# Nanobody mutations against a DUF2190 family protein

The starting design was a 118-residue nanobody (VHH) modelled against a DUF2190 family protein from Porticoccus sp.

Target: MSDSPVPNKSDGNVNTSPIAFQRVSEDGAITLGTRVVFLTQASTLAVTLAAPTNPDLDGQIMTIVAQTAHAHVITATDLINGDNDTLTFGGAIGDSCDIYADGGEYFTGNLTNVTVG

Starting design: QVQLVEYGGGSVQAGGYLRLSCVASGSLLDFANIGWYRQAPGKERELVASIARRGTTNYADSVKGRFTISRDNAKNTVYLQMNSLKPEDTAVYYCAAVGIDTPPRYYWGQGTQVTVSS

Predicted complex (target, then binder):
């Protein structure tokens, strides 16, 4: 299983420890290969999640957690549970989901106040 | 390259209605998700409504039952029908979409003002 830390933007918070995580504080793309994603923007995020085409990602779980009370939207077009496009957070701190990468797409688990669409 | 242009903003009295249009410079089939966000003065941007390529809609709780999002692929246009408007709906409304290009990215319109007076 690959656990490669991916550099953030110039002001990023991805550290070089064995457990890769990121804080997403502005619109943009989620960095693949991180295990935990904290949604930290004080307004609704509009972010994207690219296809997990690197086979080293197969079997990885990414947990995405809202740290701000907003209906954040993550878009992974046609990649979620076969053909869904979005994960929409309900707007409470602690809203969360797990997504499992396999075969170039994502599968959801443990949805807490997150809608797959 | 991608341009989204909002139309239909304006001023109405509470209880009124408006219909916003978002016209894309290309085919709507080139977007995975398209929808409406709003930002009131001194407030943070929030999702209002979105419609996915396959037709799944999402609405903010504050607009459910009052707003309806729809799309017309032949006209490359997404609509937001806003009924039973309240003063708290006053904001700049932005159209936003995610292209199918790799890497995926959001495209934003310039915004249109909606003002609801008591």
């Amino acid at each position: 299983m690959s656990d490669s830390p991916v550099p953030n933007k110039s002001d990023g918070n991805v550290n070089t420890s064995p457990i890769a995580f990121q804080r997403v504080s502005e619109d943009g793309a989620i960095t693949l290969g991180t295990r935990v994603v904290f949604l930290t923007q004080a307004s609704t995020l509009a972010v994207t999640l690219a296809a997990p085409t690197n086979p080293d990602l197969d079997g990885q779980i990414m947990t995405i957690v809202a740290q701000t009370a907003h209906a954040h939207v993550i878009t992974a077009t046609d990649l979620i549970n076969g053909d869904n496009d979005t994960l929409t957070f309900g707007g409470a701190i602690g809203d969360s989901c797990d997504i499992y990468a396999d075969g170039g797409e994502y599968f959801t688990g443990n949805l807490t106040n997150v809608t797959v669409g | 390259q991608v341009q989204l242009v909002e139309y239909g903003g304006g001023s109405v009295q509470a209880g009124g209605y408006l219909r916003l249009s978002c016209v894309a410079s290309g085919s709507l089939l080139d977007f995975a998700n398209i929808g409406w966000y709003r930002q009131a003065p001194g407030k943070e941007r929030e999702l209002v409504a979105s419609i996915a390529r396959r037709g799944t809609t999402n609405y903010a709780d504050s607009v459910k039952g009052r707003f309806t999002i729809s799309r017309d692929n032949a006209k490359n246009t997404v609509y937001l029908q806003m009924n039973s408007l309240k003063p708290e709906d006053t904001a700049v409304y932005y159209c936003a979409a995610v292209g199918i290009d790799t890497p995926p990215r959001y495209y934003w319109g310039q915004g249109t003002q909606v003002t609801v007076s008591s």

Every structure and outcome here was predicted by computation, and binding was never measured. Numbering runs sequentially along each chain, not by an antibody scheme.

The nanobody engaged the target through its CDRs and framework. CDR3 lay against the target strand containing A46, V47 and T48 and reached T75, while CDR2 faced the acidic target residues D78 and D83. In the framework, E44 hydrogen-bonded to target H70, and R45 formed a salt bridge with target D27. Each design was built from, and compared with, the best one so far, called the parent sequence. Mutations always refer to the nanobody.

## 1. N33Y and T102D

N33 in CDR1 rested against target T86, whereas T102 in CDR3 had no consistent contact. The double mutant came out behind in the prediction and was not kept. It could not be placed reliably on the target. The bulky ring or the added negative charge might have been responsible.

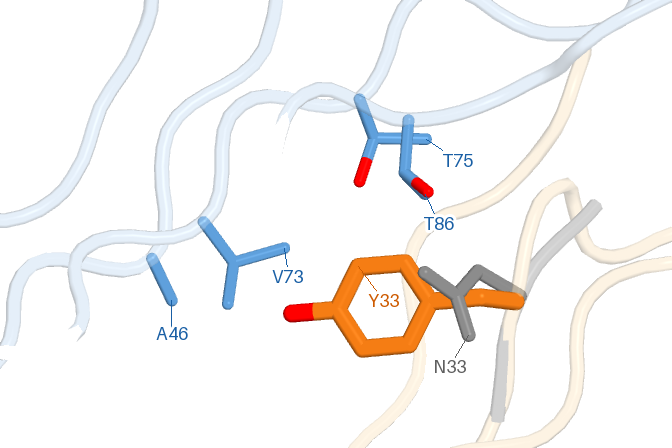
N33Y overlaid on the parent's pose near target V73, T75 and T86, with the old side chain gray, the new one orange and target residues blue. In every panel, a dashed line is a polar contact in that particular model; the text counts only contacts that most of the models share.

## 2. V98L

V98 in CDR3 packed against target T75. With leucine there, the prediction put the design behind the parent sequence, and no dependable pose emerged. Leucine is also hydrophobic but reaches farther, so it may have crowded a space suited to valine.

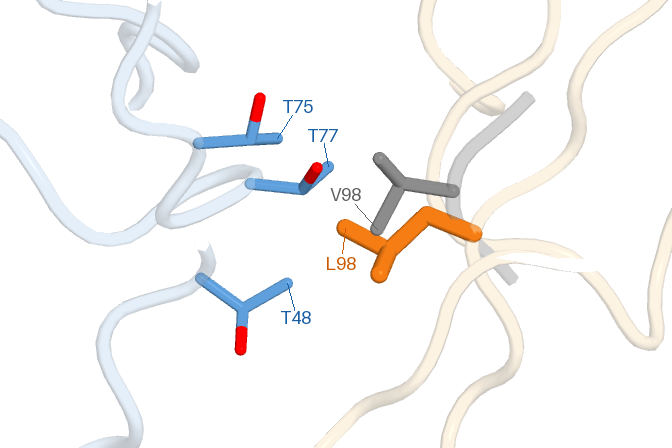
V98L with target T48, T75 and T77.

## 3. R53Y and P104R

R53 in CDR2 formed a salt bridge with target D78. P104 in CDR3 lay against target T48 and A50, and its backbone hydrogen-bonded to T48. This pair came out behind and was dropped. Its placement was uncertain, but tyrosine cannot supply the charge for a salt bridge, and arginine lacks proline's rigidity. Either loss could have mattered.

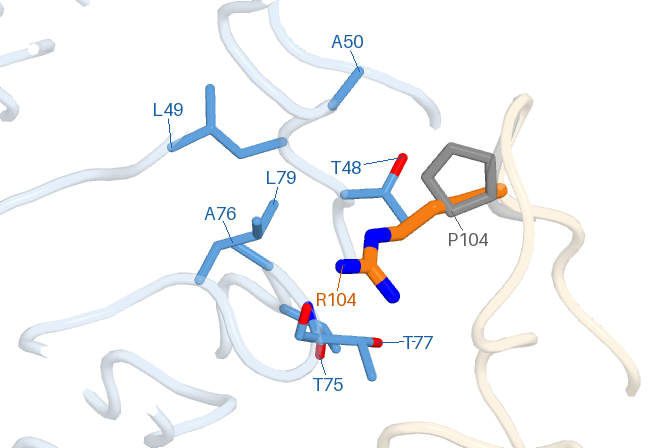
P104R overlaid on the parent's pose near target T48, A50 and T77.

## 4. A32I and Y106R

A32 in CDR1 touched target T77. Y106 in CDR3 covered target A46, V47 and T48 and hydrogen-bonded to T75. The parent sequence stayed ahead of this design, whose binding mode was unresolved. A charged side chain may have suited that partly nonpolar strand poorly, although the larger isoleucine could also have interfered.

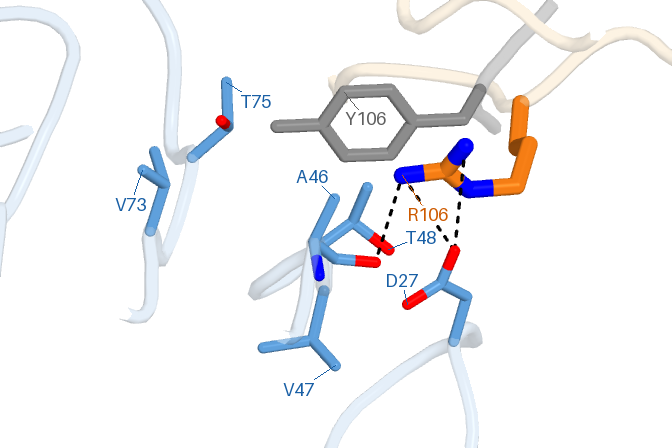
Y106R with target D27, A46, V47, T48 and T75.

## 5. V98L and Y106E

These mutations replaced the CDR3 valine touching target T75 and the tyrosine lying along target A46 to T48. The combination fell behind in the prediction, without a trustworthy pose. Because V98L had already lost ground alone, the result said little about the glutamate.

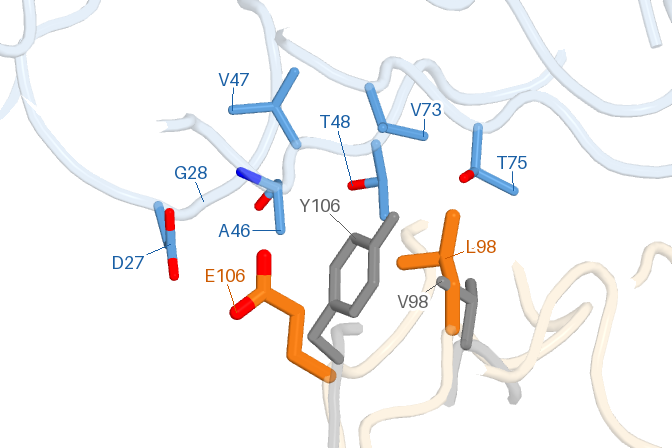
Y106E and V98L overlaid on the parent's pose near target A46, V47, T48 and T75.

## 6. T56S and Y106E

Here the replacement of Y106, on the target's A46 to T48 strand, was paired with a smaller residue for CDR2 T56, which touched target G117. The design came out behind, leaving the parent sequence unchanged. No clear docking arrangement was found. Trading an aromatic ring for a carboxylate seemed a likelier cause than losing a methyl group, but neither was tested alone.

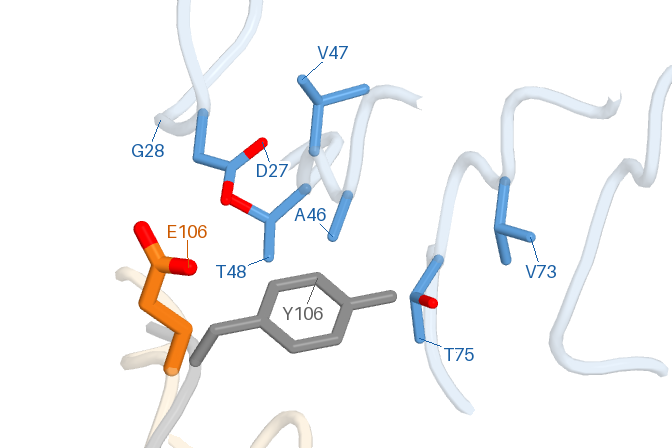
Y106E overlaid on the parent's pose near target D27, A46, V47 and T48.

## 7. P104Y

This design changed only the CDR3 proline that met target T48 and A50. It finished behind the parent sequence, and its position on the target was uncertain. Proline's compact ring restrains the backbone and may have held the loop against T48 in a way tyrosine could not.

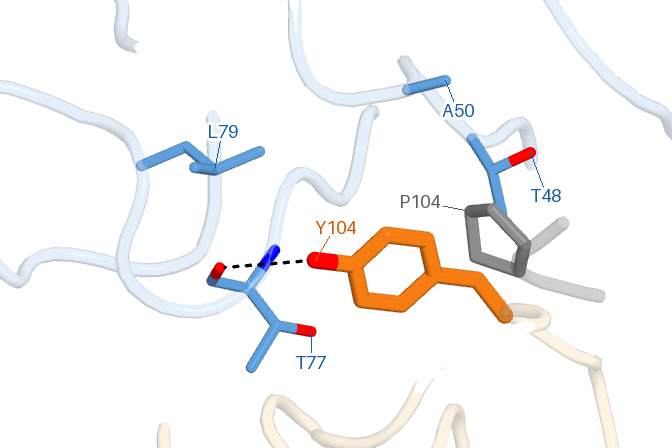
P104Y with target T48, A50, T77 and L79.

## 8. P104G and R105Y

P104 sat against target T48 and A50, while its neighbor R105 only grazed T48. The prediction placed this pair behind and gave no reliable complex. Glycine adds flexibility and removes packing surface, so the result fitted a need for proline itself, though R105Y may have contributed.

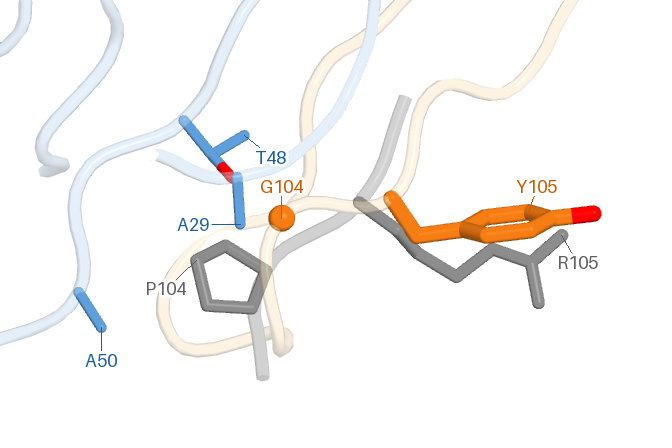
P104G and R105Y overlaid on the parent's pose near target A29, T48 and A50.

## 9. A52T

A52 in CDR2 packed against target D85. The threonine design came out ahead in the prediction and became the parent sequence.

The nanobody shifted, and T52 lay against target G117. R53 gained a salt bridge with target D85, N33 reached target V73, and framework L47 met target A71. A32 left target T77, and E44 moved off target A42 and S43. The slightly larger side chain may have favored a position that paired CDR2 better with the acidic patch, so the benefit probably extended beyond its own contact.

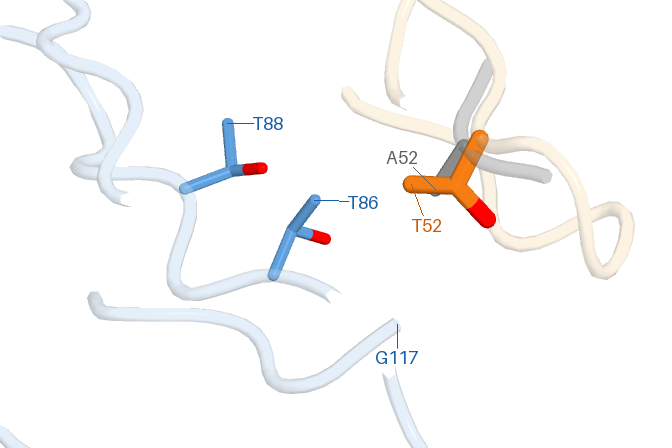
A52T with target T86, T88 and G117, the earlier binder overlaid on the new pose.

## 10. D101Q and P104W

In the shifted pose, CDR3 D101 only brushed target T77, and P104 nestled against target G28, V47 and T48. This design came out far behind and was discarded. It had no credible pose. As with the other replacements of P104, losing the small, rigid ring was a plausible cause, but D101Q could not be excluded.

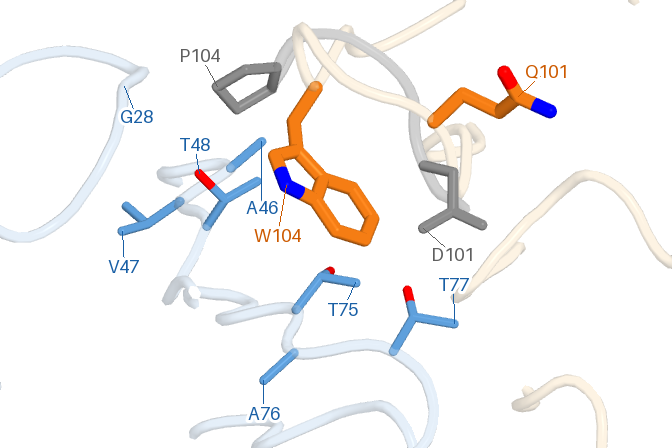
P104W and D101Q overlaid on the parent's pose near target G28, V47, T48 and T77.

## 11. D101N and Y106H

D101 had only marginal contact with target T77, while Y106 now lay across target T44, L45 and A46. Together the mutations left the design far behind, with its placement unresolved. Histidine is smaller and more polar than tyrosine and may have covered this patch poorly. Alternatively, D101 may have mattered to the loop, since both designs that changed it lost heavily.

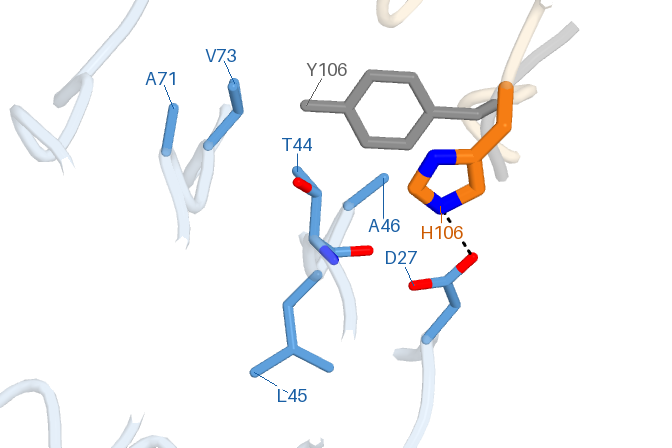
Y106H with target T44, L45, A46 and V73.

## 12. R54G

R54 in CDR2 formed salt bridges with target D78 and D85, packed against D83 and hydrogen-bonded to its backbone. The parent sequence remained ahead of the glycine design, which could not be positioned with confidence. Removing the side chain probably deprived this acidic patch of a complementary charge and a hydrogen-bond donor.

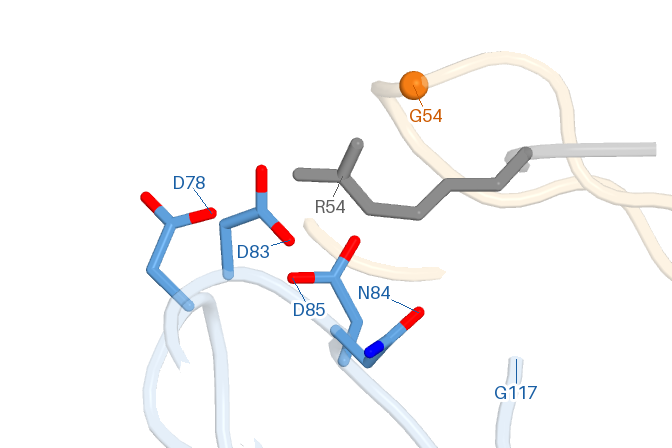
R54G with target D78, D83 and D85.

## 13. N33Y

This time the CDR1 mutation was made alone, with N33 resting on target V73. The design landed far behind in the prediction and lacked a dependable binding mode. Both designs containing Y33 had lost ground, suggesting too little room for a large ring.

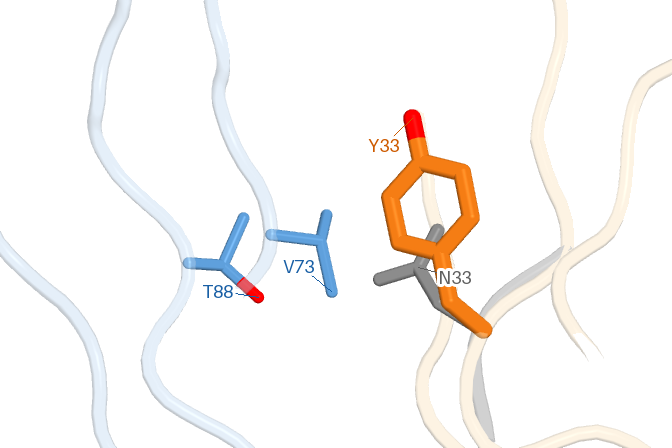
N33Y overlaid on the parent's pose near target V73 and T88.

## 14. P103S

P103 in CDR3 made no lasting contact with the target. Serine there put the design far behind, and it was not retained. The pose became uncertain, which direct contacts did not explain. A change in loop shape or flexibility within this parent sequence was one possibility.

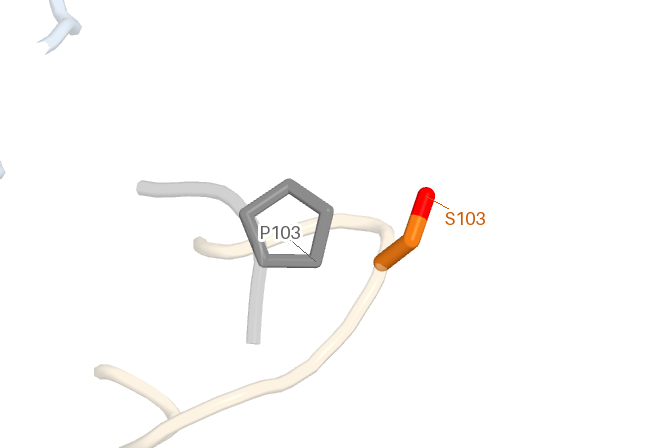
P103S overlaid on the parent's pose, with no target residue close enough to be drawn.

## 15. Y106F

This mutation removed the hydroxyl from the CDR3 ring lying on target T44, L45 and A46. The design came out far ahead in the prediction and replaced the parent sequence.

F106 kept those contacts and also reached target V73, while N58 stopped packing against target T88. The tyrosine's hydrogen bond to target T75 had already gone with the earlier shift, so its hydroxyl may have been a liability on a largely nonpolar patch. That reading also fitted the setbacks of designs carrying arginine, glutamate or histidine here.

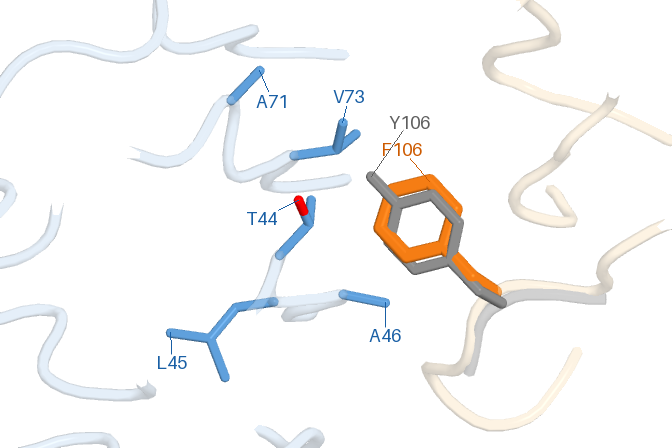
Y106F with target T44, L45, A46 and V73.

## 16. L29D and P103S

Neither L29 in CDR1 nor P103 in CDR3 touched the target consistently. The pair came out ahead, and both mutations were carried forward.

D29 stayed clear of the target, and S103 only skimmed target T48. P104 gained contact with target D27 and left A46, while N33 and V98 came away from target V73. These changes did not clearly explain the gain. P103S alone had fallen far behind before F106 was present, so its effect may have depended on D29 or F106, and neither new mutation could be credited separately.

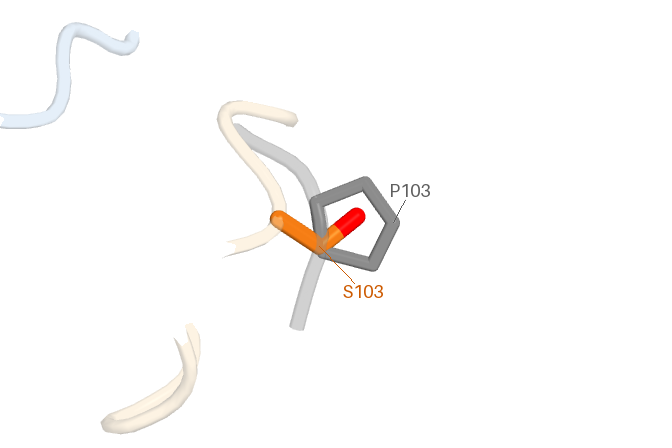
P103S, with no target residue near enough to appear.

## 17. I100S

I100 in CDR3 packed against target T77 and hydrogen-bonded to it through the backbone. The serine design came out far behind, so the parent sequence stood.

S100 kept the backbone hydrogen bond but lost the packing, and P104 left target D27. N33 gained a hydrogen bond to target T88, and V98 touched target A46 and V73, but these evidently did not compensate. Isoleucine's hydrophobic bulk probably helped seat the loop.

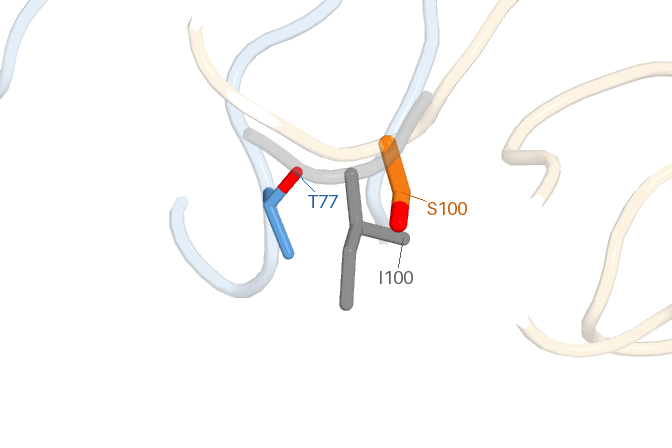
I100S with target T77.

## The best design and what the target favors

Design 16, carrying L29D, A52T, P103S and Y106F, was the best overall. It came out far ahead of the starting design and had a confidently predicted interface.

Final design: QVQLVEYGGGSVQAGGYLRLSCVASGSLDDFANIGWYRQAPGKERELVASITRRGTTNYADSVKGRFTISRDNAKNTVYLQMNSLKPEDTAVYYCAAVGIDTSPRFYWGQGTQVTVSS

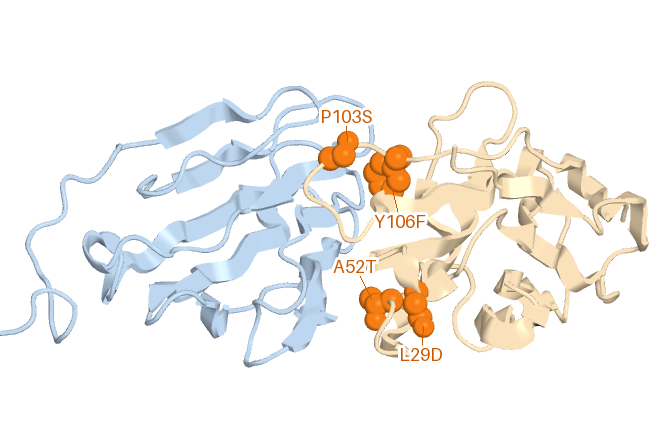
The final complex, with the target pale blue, the nanobody pale orange and side chains that differ from the start as orange spheres.

The predictions favored nonpolar side chains in CDR3: phenylalanine at 106 over target T44, L45, A46 and V73, compact proline at 104 against target D27, G28, V47 and T48, and isoleucine at 100 on target T77. In CDR2 they favored threonine at 52 beside target G117, and arginines facing target D78 and D85, with more direct evidence for R54 than R53. Nanobody T56 on target G117, E44 on target H70 and L47 on target A71 completed the modelled interface, although none was varied alone.

The predictions argued against a large ring at nanobody position 33, leucine at 98, serine at 100, replacing P104 or removing the CDR2 charges. Charged or polar residues at 106 also appeared unfavorable, though most were tested alongside other mutations. D29 and S103 were favored only as a pair, in a design that already carried T52 and F106.